# Editing a minibinder against ribosomal protein uL23

The target is the bacterial large ribosomal subunit protein uL23.

Target sequence: MRDPHDIIIRPLLTEKTYGMMQDKRYTFKVAVDANKYQIKDAVEKIFDVKVKQVNTMNMRGKVKRMGANVGRRPNWKKAIVTLTSDSKAIQFFEGM

Starting binder: SDEDDREAVKLINQLIRAFQNGKITREEFIRYVKRIFIRYQDKVPDEVMKRVFYLTLAVLKQQ

Structure prediction before any mutation:
């Protein structure tokens, strides 16, 4: 079994993602090679919650310029996790 | 920068001590940790923010 801490890297905390928390929708940076079933299992284990749905997005790394050279930051994966209506909220996000 | 990395780690350790010593409430602890994320999540490597995140979760599980 893959360690859930290696699947769920960290939350993304922006004004947009705060607005989604009202609907029990939480946004995370996740392992690039994780699928939505692995993400669901990890979130349920870490937070002791019930996940309804996971949406993933592959994010292109930002282009950067270094003089004559052009580079690109690593690609990464974003996940939006929606909890069931009868689930408790994720504790880390409470108390806002 | 290395200064931002050290400051983020310093702040979470200070908050953990304050919470464990009863100097701040659970709600205050969570609120202050979120401020660390807002300020530092774009300034430090993900490994630093992962450390802050999972230290916070471990502390919150202590009842």
């Amino acid at each position: 079994m893959r360690d859930p801490h290696d699947i769920i890297i960290r939350p993304l905390l922006t004004e947009k993602t705060y607005g989604m928390m009202q609907d029990k929708r939480y946004t995370f940076k996740v392992a690039v090679d994780a699928n939505k079933y692995q993400i669901k299992d990890a979130v349920e284990k870490i937070f002791d919650v019930k996940v309804k749905q996971v949406n993933t997005m592959n994010m292109r790394g930002k282009v950067k310029r270094m003089g004559a050279n052009v580079g690109r930051r690593p690609n990464w994966k974003k996940a939006i996790v929606t909890l069931t209506s009868d689930s408790k909220a994720i504790q880390f996000f409470e108390g806002m | 920068s290395d200064e931002d990395d050290r400051e983020a780690v310093k702040l979470i350790n200070q908050l953990i001590r304050a919470f464990q010593n009863g100097k701040i409430t659970r709600e205050e602890f969570i609120r202050y940790v979120k401020r660390i994320f807002i300020r530092y999540q774009d300034k430090v490597p993900d490994e630093v923010m992962k450390r802050v995140f999972y230290l916070t979760l471990a502390v919150l599980k202590q009842q």

All structures here, and every verdict on whether binding rises, falls or holds, come from computation rather than measurement.

## Helix 2 and the target's C-terminal tail

The first variant is Lys34→Tyr/Tyr54→Val. On binder helix 2, Lys34 hydrogen-bonds to the target backbone at Phe93 and Glu94 and lies against Phe93 and Met96. On helix 3, Tyr54 touches target His5 and Ile46 and bonds to the Ile8 backbone. The predicted effect is reduced binding, so the starting design remains the parent sequence. Tyr34 meets target Leu13, Tyr18 and Met96, while Val54 reaches only His5. Both positions lose their backbone hydrogen bonds, a likely cost.

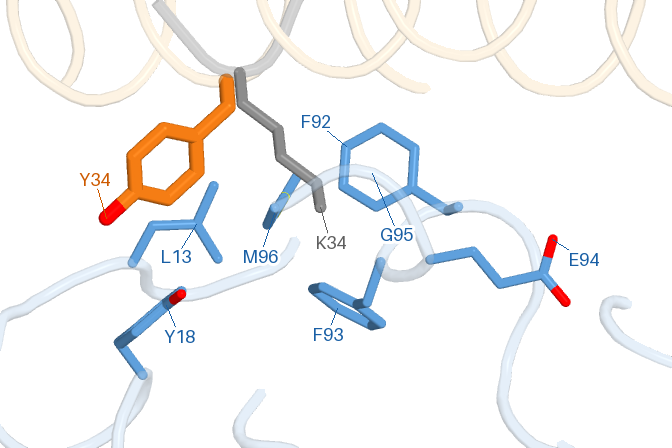
Lys34→Tyr near target Leu13, Tyr18 and Phe92 to Met96, with the old side chain gray, the new one orange and target residues blue. Throughout, dashed lines are the polar contacts of just the one model drawn; the text goes by what most predictions agree on, which may be fewer bonds.

Lys34→Arg/Phe37→Leu pairs a different edit at 34 with one at Phe37, which rests on target Pro11, Leu13 and Phe92. In this variant, predicted binding is about as strong as in the parent sequence, which stays. Arg34 bonds to the target backbone at Phe92 and Glu94, and the smaller Leu37 gives up Pro11. Gains and losses may cancel.

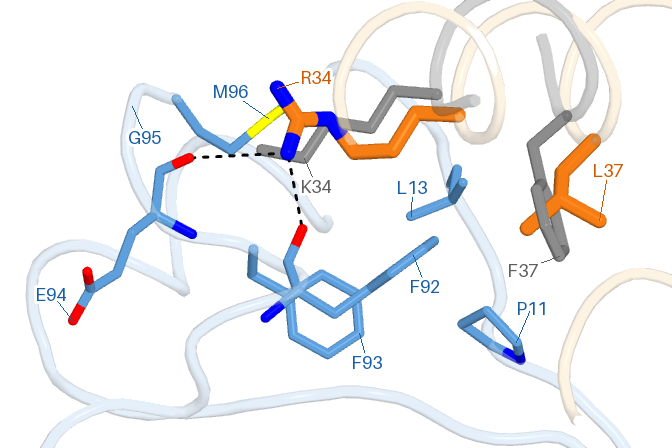
Lys34→Arg/Phe37→Leu with target Pro11, Leu13 and Phe92 to Met96.

In Ile30→Gln/Ile38→Lys, the outgoing Ile30 only grazes target Gln91, Phe92 and Glu94, while Ile38 sits against target Tyr18. Following these edits, the complex shows improved predicted binding, and this becomes the parent sequence. Gln30 hydrogen-bonds to the target backbone at Gln91 and Glu94, whereas Lys38 finds no steady partner. An amide plausibly suits exposed backbone better than a hydrocarbon does, though neither edit is tested alone.

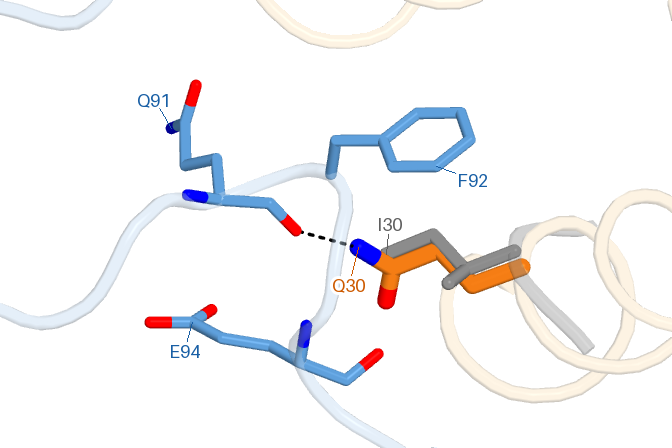
Ile30→Gln beside target Gln91, Phe92 and Glu94.

Lys38→Arg/Tyr54→Arg replaces that unengaged lysine and the tyrosine spanning target His5, Ile8 and Ile46. It yields a binder predicted to grip far less firmly than the parent sequence. Arg38 reaches target Tyr18, but Arg54 keeps only His5, and binder Lys50 loses its bond to the His5 backbone. A flexible, charged chain is probably a poor substitute for the tyrosine ring.

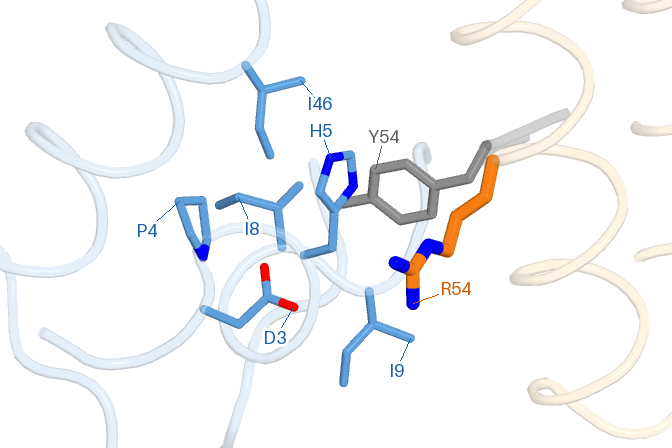
Tyr54→Arg among target His5, Ile8, Ile9 and Ile46.

Lys34→Arg/Phe37→Leu now returns in the background of Gln30 and Lys38. Here Lys34 lies on target Tyr18 and Met96 without backbone bonds, and Phe37 again covers Pro11, Leu13 and Phe92. The variant looks like an improvement in the prediction and becomes the parent sequence. Arg34 bonds to the target backbone at Phe92 and Glu94 and presses on Phe92, Phe93 and Met96, while Leu37 keeps only Phe92. The pair may help this time because arginine supplies bonds that Lys34 had lost. An edit's value can depend on its neighbors.

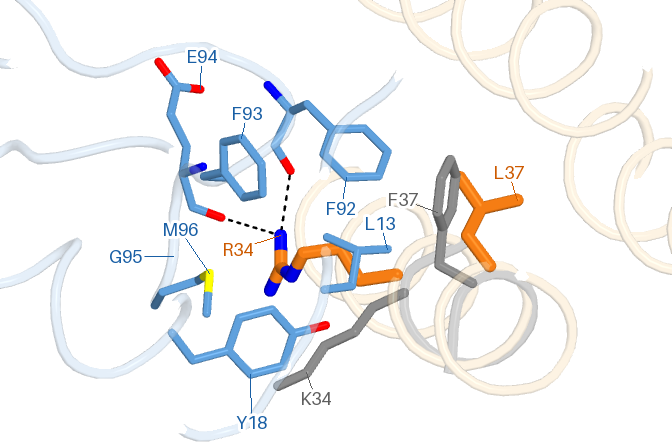
Lys34→Arg/Phe37→Leu with target Leu13, Tyr18 and Phe92 to Met96.

## The rim and the face of helix 3

Arg26→Lys/Val52→Ala alters two peripheral residues: Arg26 skims target Gln91 and Glu94, and Val52 has no stable contact. The prediction is essentially no effect on binding, and the parent sequence stands. Lys26 settles against target Gln91 and Ala52 stays unengaged, consistent with conservative edits outside the core.

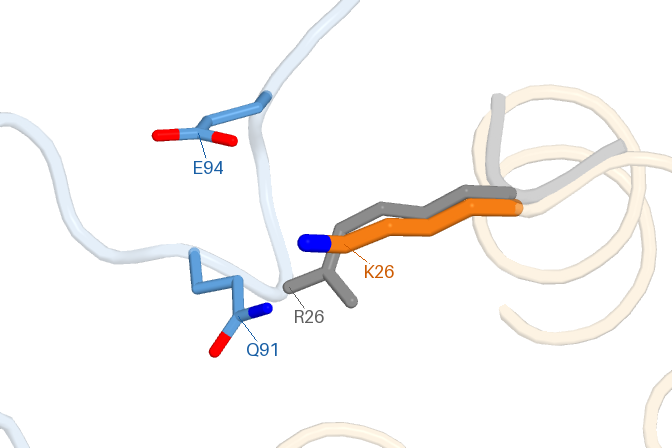
Arg26→Lys beside target Gln91 and Glu94.

Lys50→Glu/Phe53→Tyr/Leu60→Phe runs along helix 3. Lys50 forms a salt bridge with target Asp6, bonds to the His5 backbone and touches His5 and Ile9. Phe53 nestles against target Pro11, Phe47 and Phe92, and Leu60 brushes Gln91 and Phe92. Predicted binding is far weaker than in the parent sequence, and no reliable docking emerges. Glutamate might repel Asp6, and a hydroxyl might fit poorly among nonpolar groups, but the causes cannot be separated.

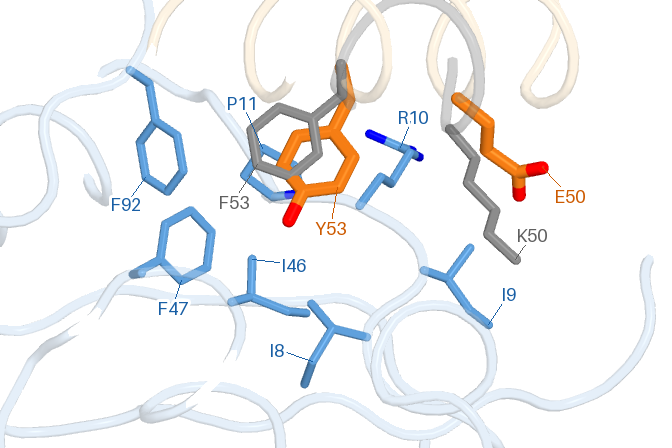
Phe53→Tyr/Lys50→Glu with target Ile8 to Pro11, Ile46, Phe47 and Phe92.

## Binder positions 34 and 38 and their surroundings

Gln30→Lys/Arg34→Met replaces two hydrogen-bond donors, Gln30 to the target's Gln91 backbone and Arg34 to its Phe92 and Glu94 backbone. The complex shows roughly unchanged predicted binding, so neither edit is kept. Lys30 preserves the Gln91 bond, and Met34 spreads across target Leu13, Tyr18, Phe92, Phe93 and Met96. Nonpolar contact apparently compensates for the arginine's bonds.

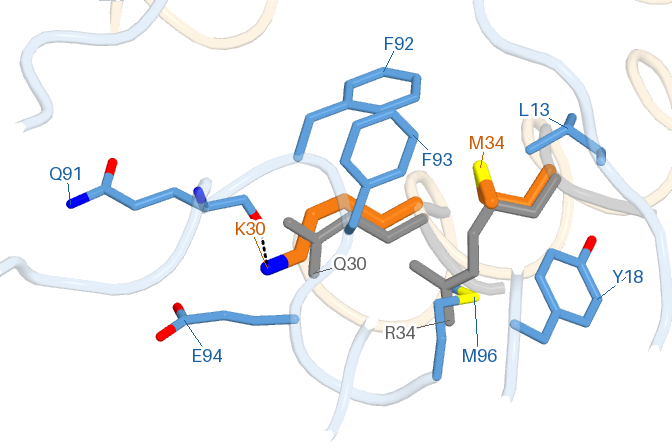
Arg34→Met/Gln30→Lys with target Leu13, Tyr18, Gln91 to Glu94 and Met96.

Arg34→Ile/Lys38→Met removes the same arginine along with Lys38, which in this parent sequence rests on target Leu13 and Tyr18 and pairs with Glu15. The resulting binder is expected to hold about as firmly and is not adopted. Ile34 retains target Phe92, Phe93 and Met96, and Met38 retains Leu13, which binder Leu37 also reaches. Hydrophobic packing again seems to offset lost polar contacts.

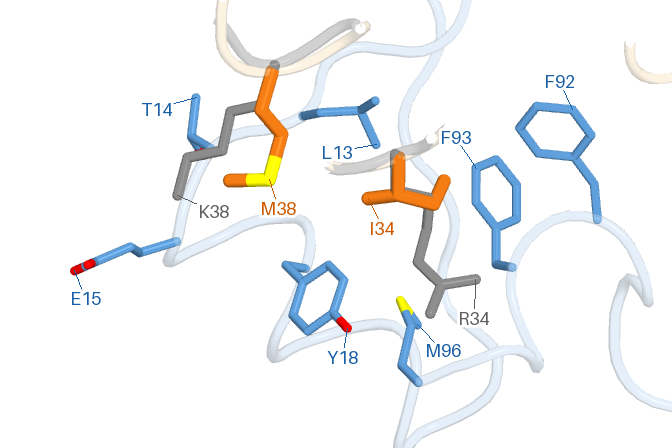
Arg34→Ile/Lys38→Met with target Leu13, Glu15, Tyr18, Phe92, Phe93 and Met96.

Arg34→Ile/Lys38→Ile gives up the same backbone bonds and salt bridge, with a branched residue at 38. Computationally it looks like a wash, and the parent sequence stays. Ile34 packs as before and Ile38 touches target Leu13, suggesting that the Glu15 salt bridge is dispensable in this setting.

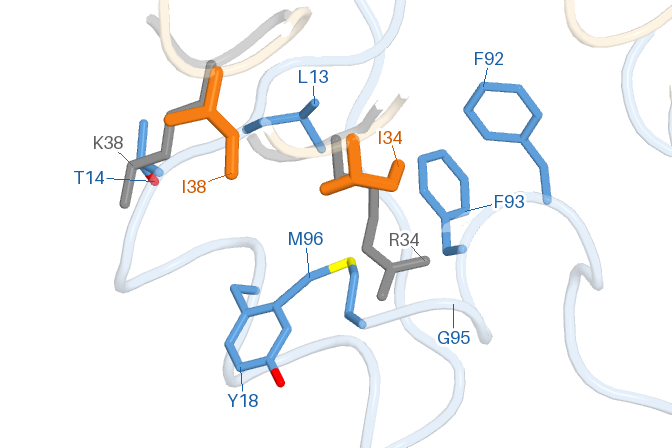
Arg34→Ile/Lys38→Ile with target Leu13, Tyr18, Phe92, Phe93 and Met96.

Lys38→Pro/Met49→Ile/Tyr54→Leu edits the lysine beside target Glu15, the methionine lying on target Arg10, and the tyrosine bonded to target Ile8. The predicted result is sharply reduced binding. Pro38 and Ile49 keep the old packing partners, but Leu54 touches only target His5. The binder shifts, and its Gln30 and Arg34 lose their bonds to target Gln91 and Phe92. Proline, which cannot donate a backbone hydrogen bond, may distort helix 2, compounding the loss of the tyrosine.

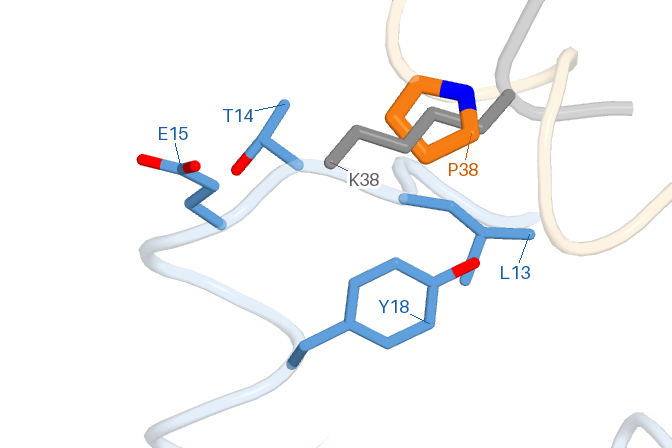
Lys38→Pro beside target Leu13, Thr14, Glu15 and Tyr18.

Arg26→Lys/Lys38→Ile combines two edits seen separately in neutral variants. Arg26 lightly touches target Gln91 and Glu94, and Lys38 engages Leu13, Glu15 and Tyr18. Here the modelled association is far weaker than in the parent sequence. Lys26 grazes target Gln91, and Ile38 covers Leu13 and Tyr18. The salt bridge is gone, but that loss was tolerated earlier, so the contacts do not explain the drop.

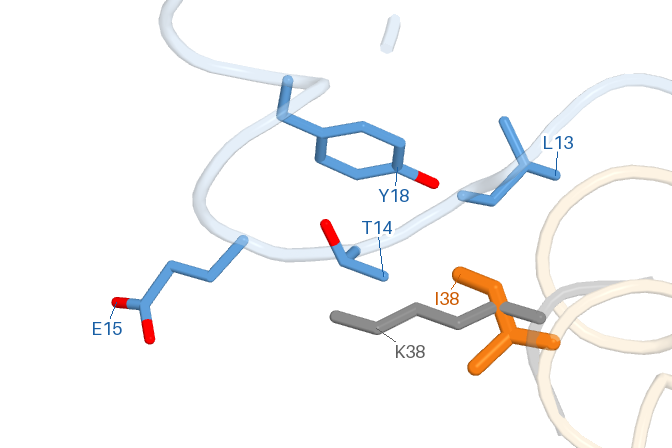
Lys38→Ile beside target Leu13, Thr14, Glu15 and Tyr18.

## The edges of the interface

Arg26→Met/Asp46→Glu changes the same rim arginine and an aspartate on helix 3 that forms salt bridges with target Arg10 and Lys29. The complex shows greatly impaired predicted binding. Met26 has no lasting contact, while Glu46 keeps both bridges. Elsewhere, binder Gln41 loses its packing on target Leu13, and binder Lys61 loses a bond to the target's Ile46 backbone. The longer acid may nudge the helices, although these contacts hardly account for so large a fall.

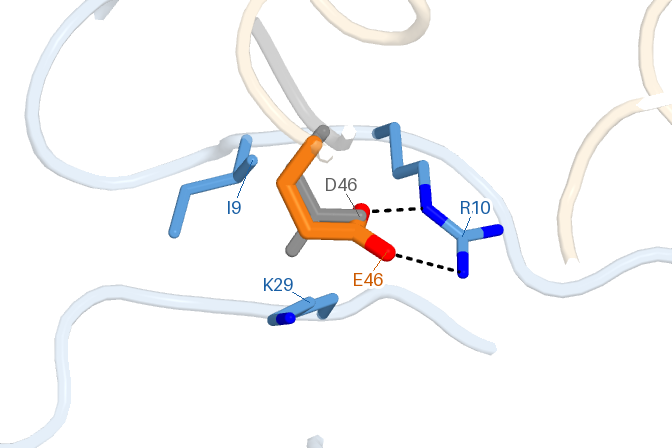
Asp46→Glu with target Ile9, Arg10 and Lys29.

Arg26→Lys/Ile36→Val/Leu57→Val shortens three side chains. Arg26 is marginal, Ile36 makes no steady target contact, and Leu57 leans on target Phe47. This yields a binder predicted to grip more firmly, and it becomes the parent sequence. Lys26 stays marginal, Val36 stays unengaged and Val57 keeps Phe47. The gains lie elsewhere: binder Glu27 meets target Gly95, Gln30 meets Glu94, and Arg34 adds a bond to the Gly95 backbone. Smaller side chains may let helix 2 settle against the tail, but no single edit can be credited.

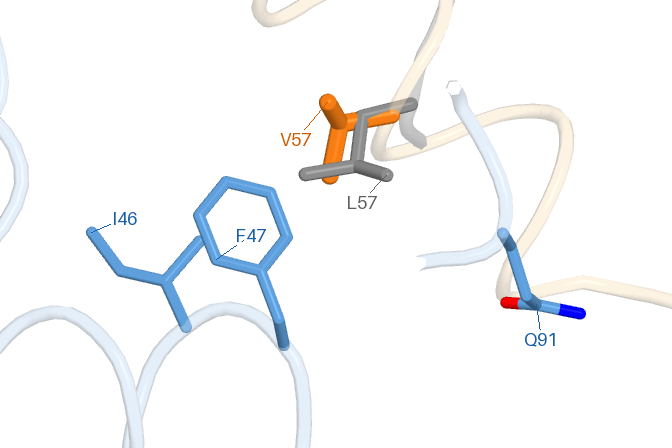
Leu57→Val with target Ile46, Phe47 and Gln91.

Glu27→Trp/Arg34→Lys/Phe53→Arg alters the glutamate on target Gly95, the arginine bonded along the tail, and the ring lying on target Arg10, Pro11, Phe47 and Phe92. By prediction this is a large step backward, with no trustworthy placement of the binder. Lysine served at 34 earlier, so suspicion falls on the bulky Trp27 and especially Arg53, which would put positive charge in a nonpolar pocket beside target Arg10.

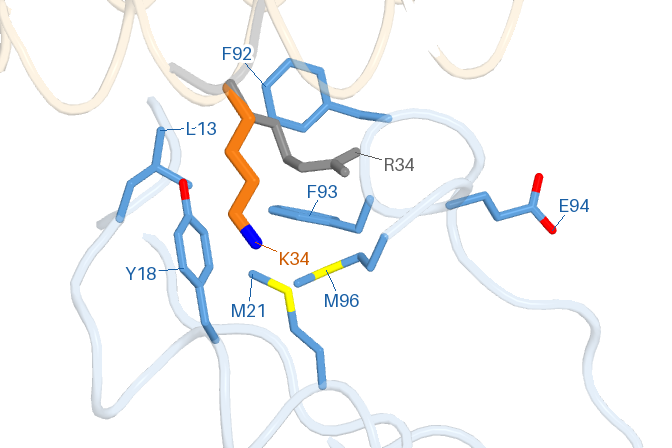
Arg34→Lys, with the variant laid onto the earlier design's pose, near target Leu13, Tyr18, Phe92 to Glu94 and Met96.

Asp42→Arg/Leu60→Asn edits a loop residue with no stable target contact and a leucine resting on target Gln91. The prediction is much reduced binding. Arg42 remains unengaged, Asn60 only skims target Gln91 and Phe92, and binder Gln30 leaves Glu94. Lost nonpolar cover or the charge reversal could matter, but the small contact changes leave the size unexplained.

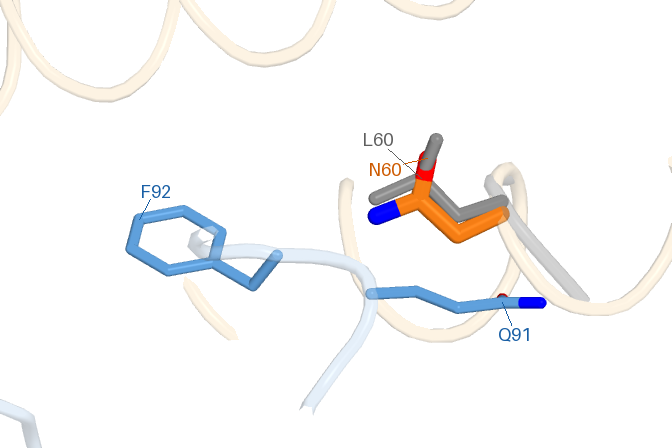
Leu60→Asn beside target Gln91 and Phe92.

## The pocket around binder Phe53

In Arg31→Tyr/Phe53→Leu, the old Arg31 scarcely reaches target Gly95, while Phe53 fills the space among target Arg10, Pro11, Phe47 and Phe92. Predicted binding is weaker than in the parent sequence. Tyr31 picks up target Met96, but Leu53 loses Arg10. Leucine probably fills the pocket less completely than a flat ring.

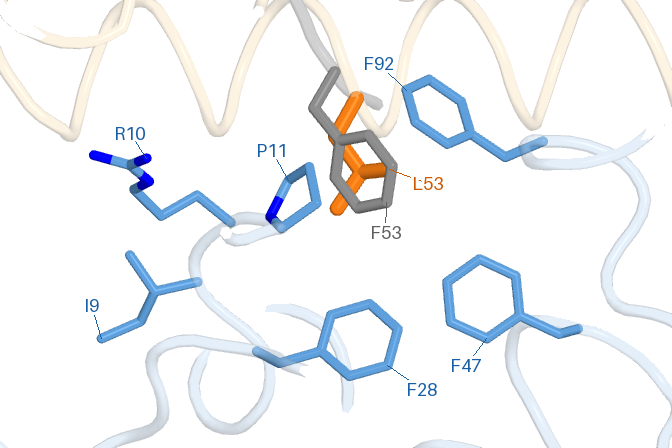
Phe53→Leu with target Arg10, Pro11, Phe28, Phe47 and Phe92.

Phe53→Leu/Thr56→Ser pairs that pocket edit with one at Thr56, which just brushes target Phe92. The complex shows severely impaired predicted binding. Ser56 touches Phe92, but Leu53 now loses both Arg10 and Phe47 of the target, and binder Gln41 loses its hydrogen bond to Arg10. Shrinking two neighbors may leave the core underpacked.

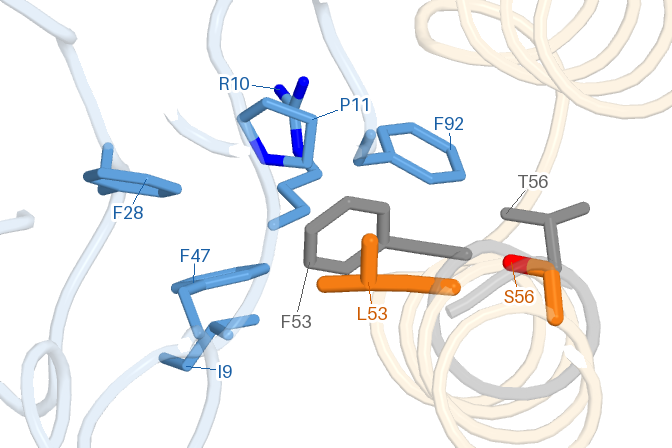
Phe53→Leu/Thr56→Ser with target Arg10, Pro11, Phe28, Phe47 and Phe92.

Asp46→Trp/Phe53→Ile/Tyr54→Met replaces the acid bridging target Arg10 and Lys29, the pocket ring, and the tyrosine on target His5, Ile8 and Ile46. The binder is predicted to hold far less firmly, and its position is uncertain. Removing the charge pairing and both rings probably leaves helix 3 with too little anchorage.

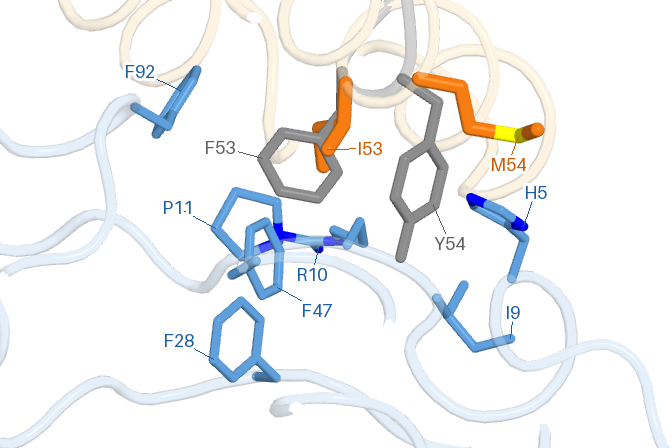
Phe53→Ile/Tyr54→Met, with the variant laid onto the earlier design's pose, near target His5, Arg10, Pro11, Phe47 and Phe92.

## The whole interface

The best design carries Arg26→Lys, Ile30→Gln, Lys34→Arg, Ile36→Val, Phe37→Leu, Ile38→Lys and Leu57→Val. It is predicted to bind far better than the start, with a confidently modelled interface.

Best binder: SDEDDREAVKLINQLIRAFQNGKITKEEFQRYVRRVLKRYQDKVPDEVMKRVFYLTVAVLKQQ

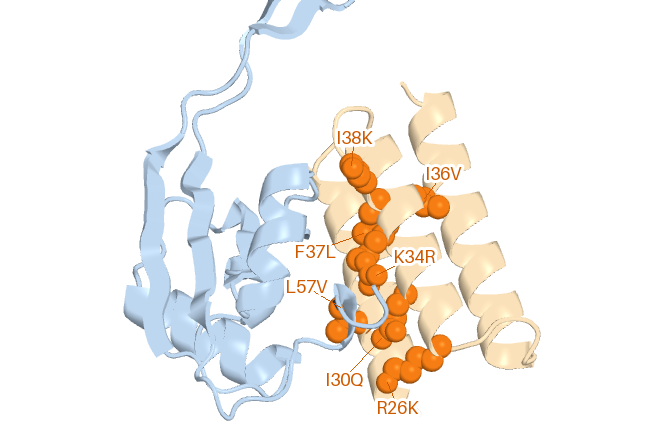
The whole final complex, with the target pale blue, the binder pale orange and side chains that differ from the start as orange spheres.

On helix 3, the predictions favor two aromatic anchors: Phe53 against target Arg10, Pro11, Phe47 and Phe92, and Tyr54 across target His5, Ile8 and Ile46. Every variant replacing either fares worse, though always with other edits present. Complementary charges flank them, with binder Asp46 facing target Arg10 and Lys29, and binder Lys50 facing target Asp6.

On helix 2, they favor hydrogen-bond donors for the target backbone from Gln91 to Gly95, supplied by Gln30 and Arg34, although methionine or isoleucine at 34 can do about as well in some combinations. Modest nonpolar residues at binder positions 33, 37 and 57 cover target Phe92 and Phe47. Binder Gln41 bonds to target Arg10 and Leu13, and Lys38 combines packing with a salt bridge to target Glu15.

The predictions argue against shrinking or charging the aromatic anchors, disturbing the flanking charges, placing proline in helix 2, and assuming that edits tolerated separately will be tolerated together.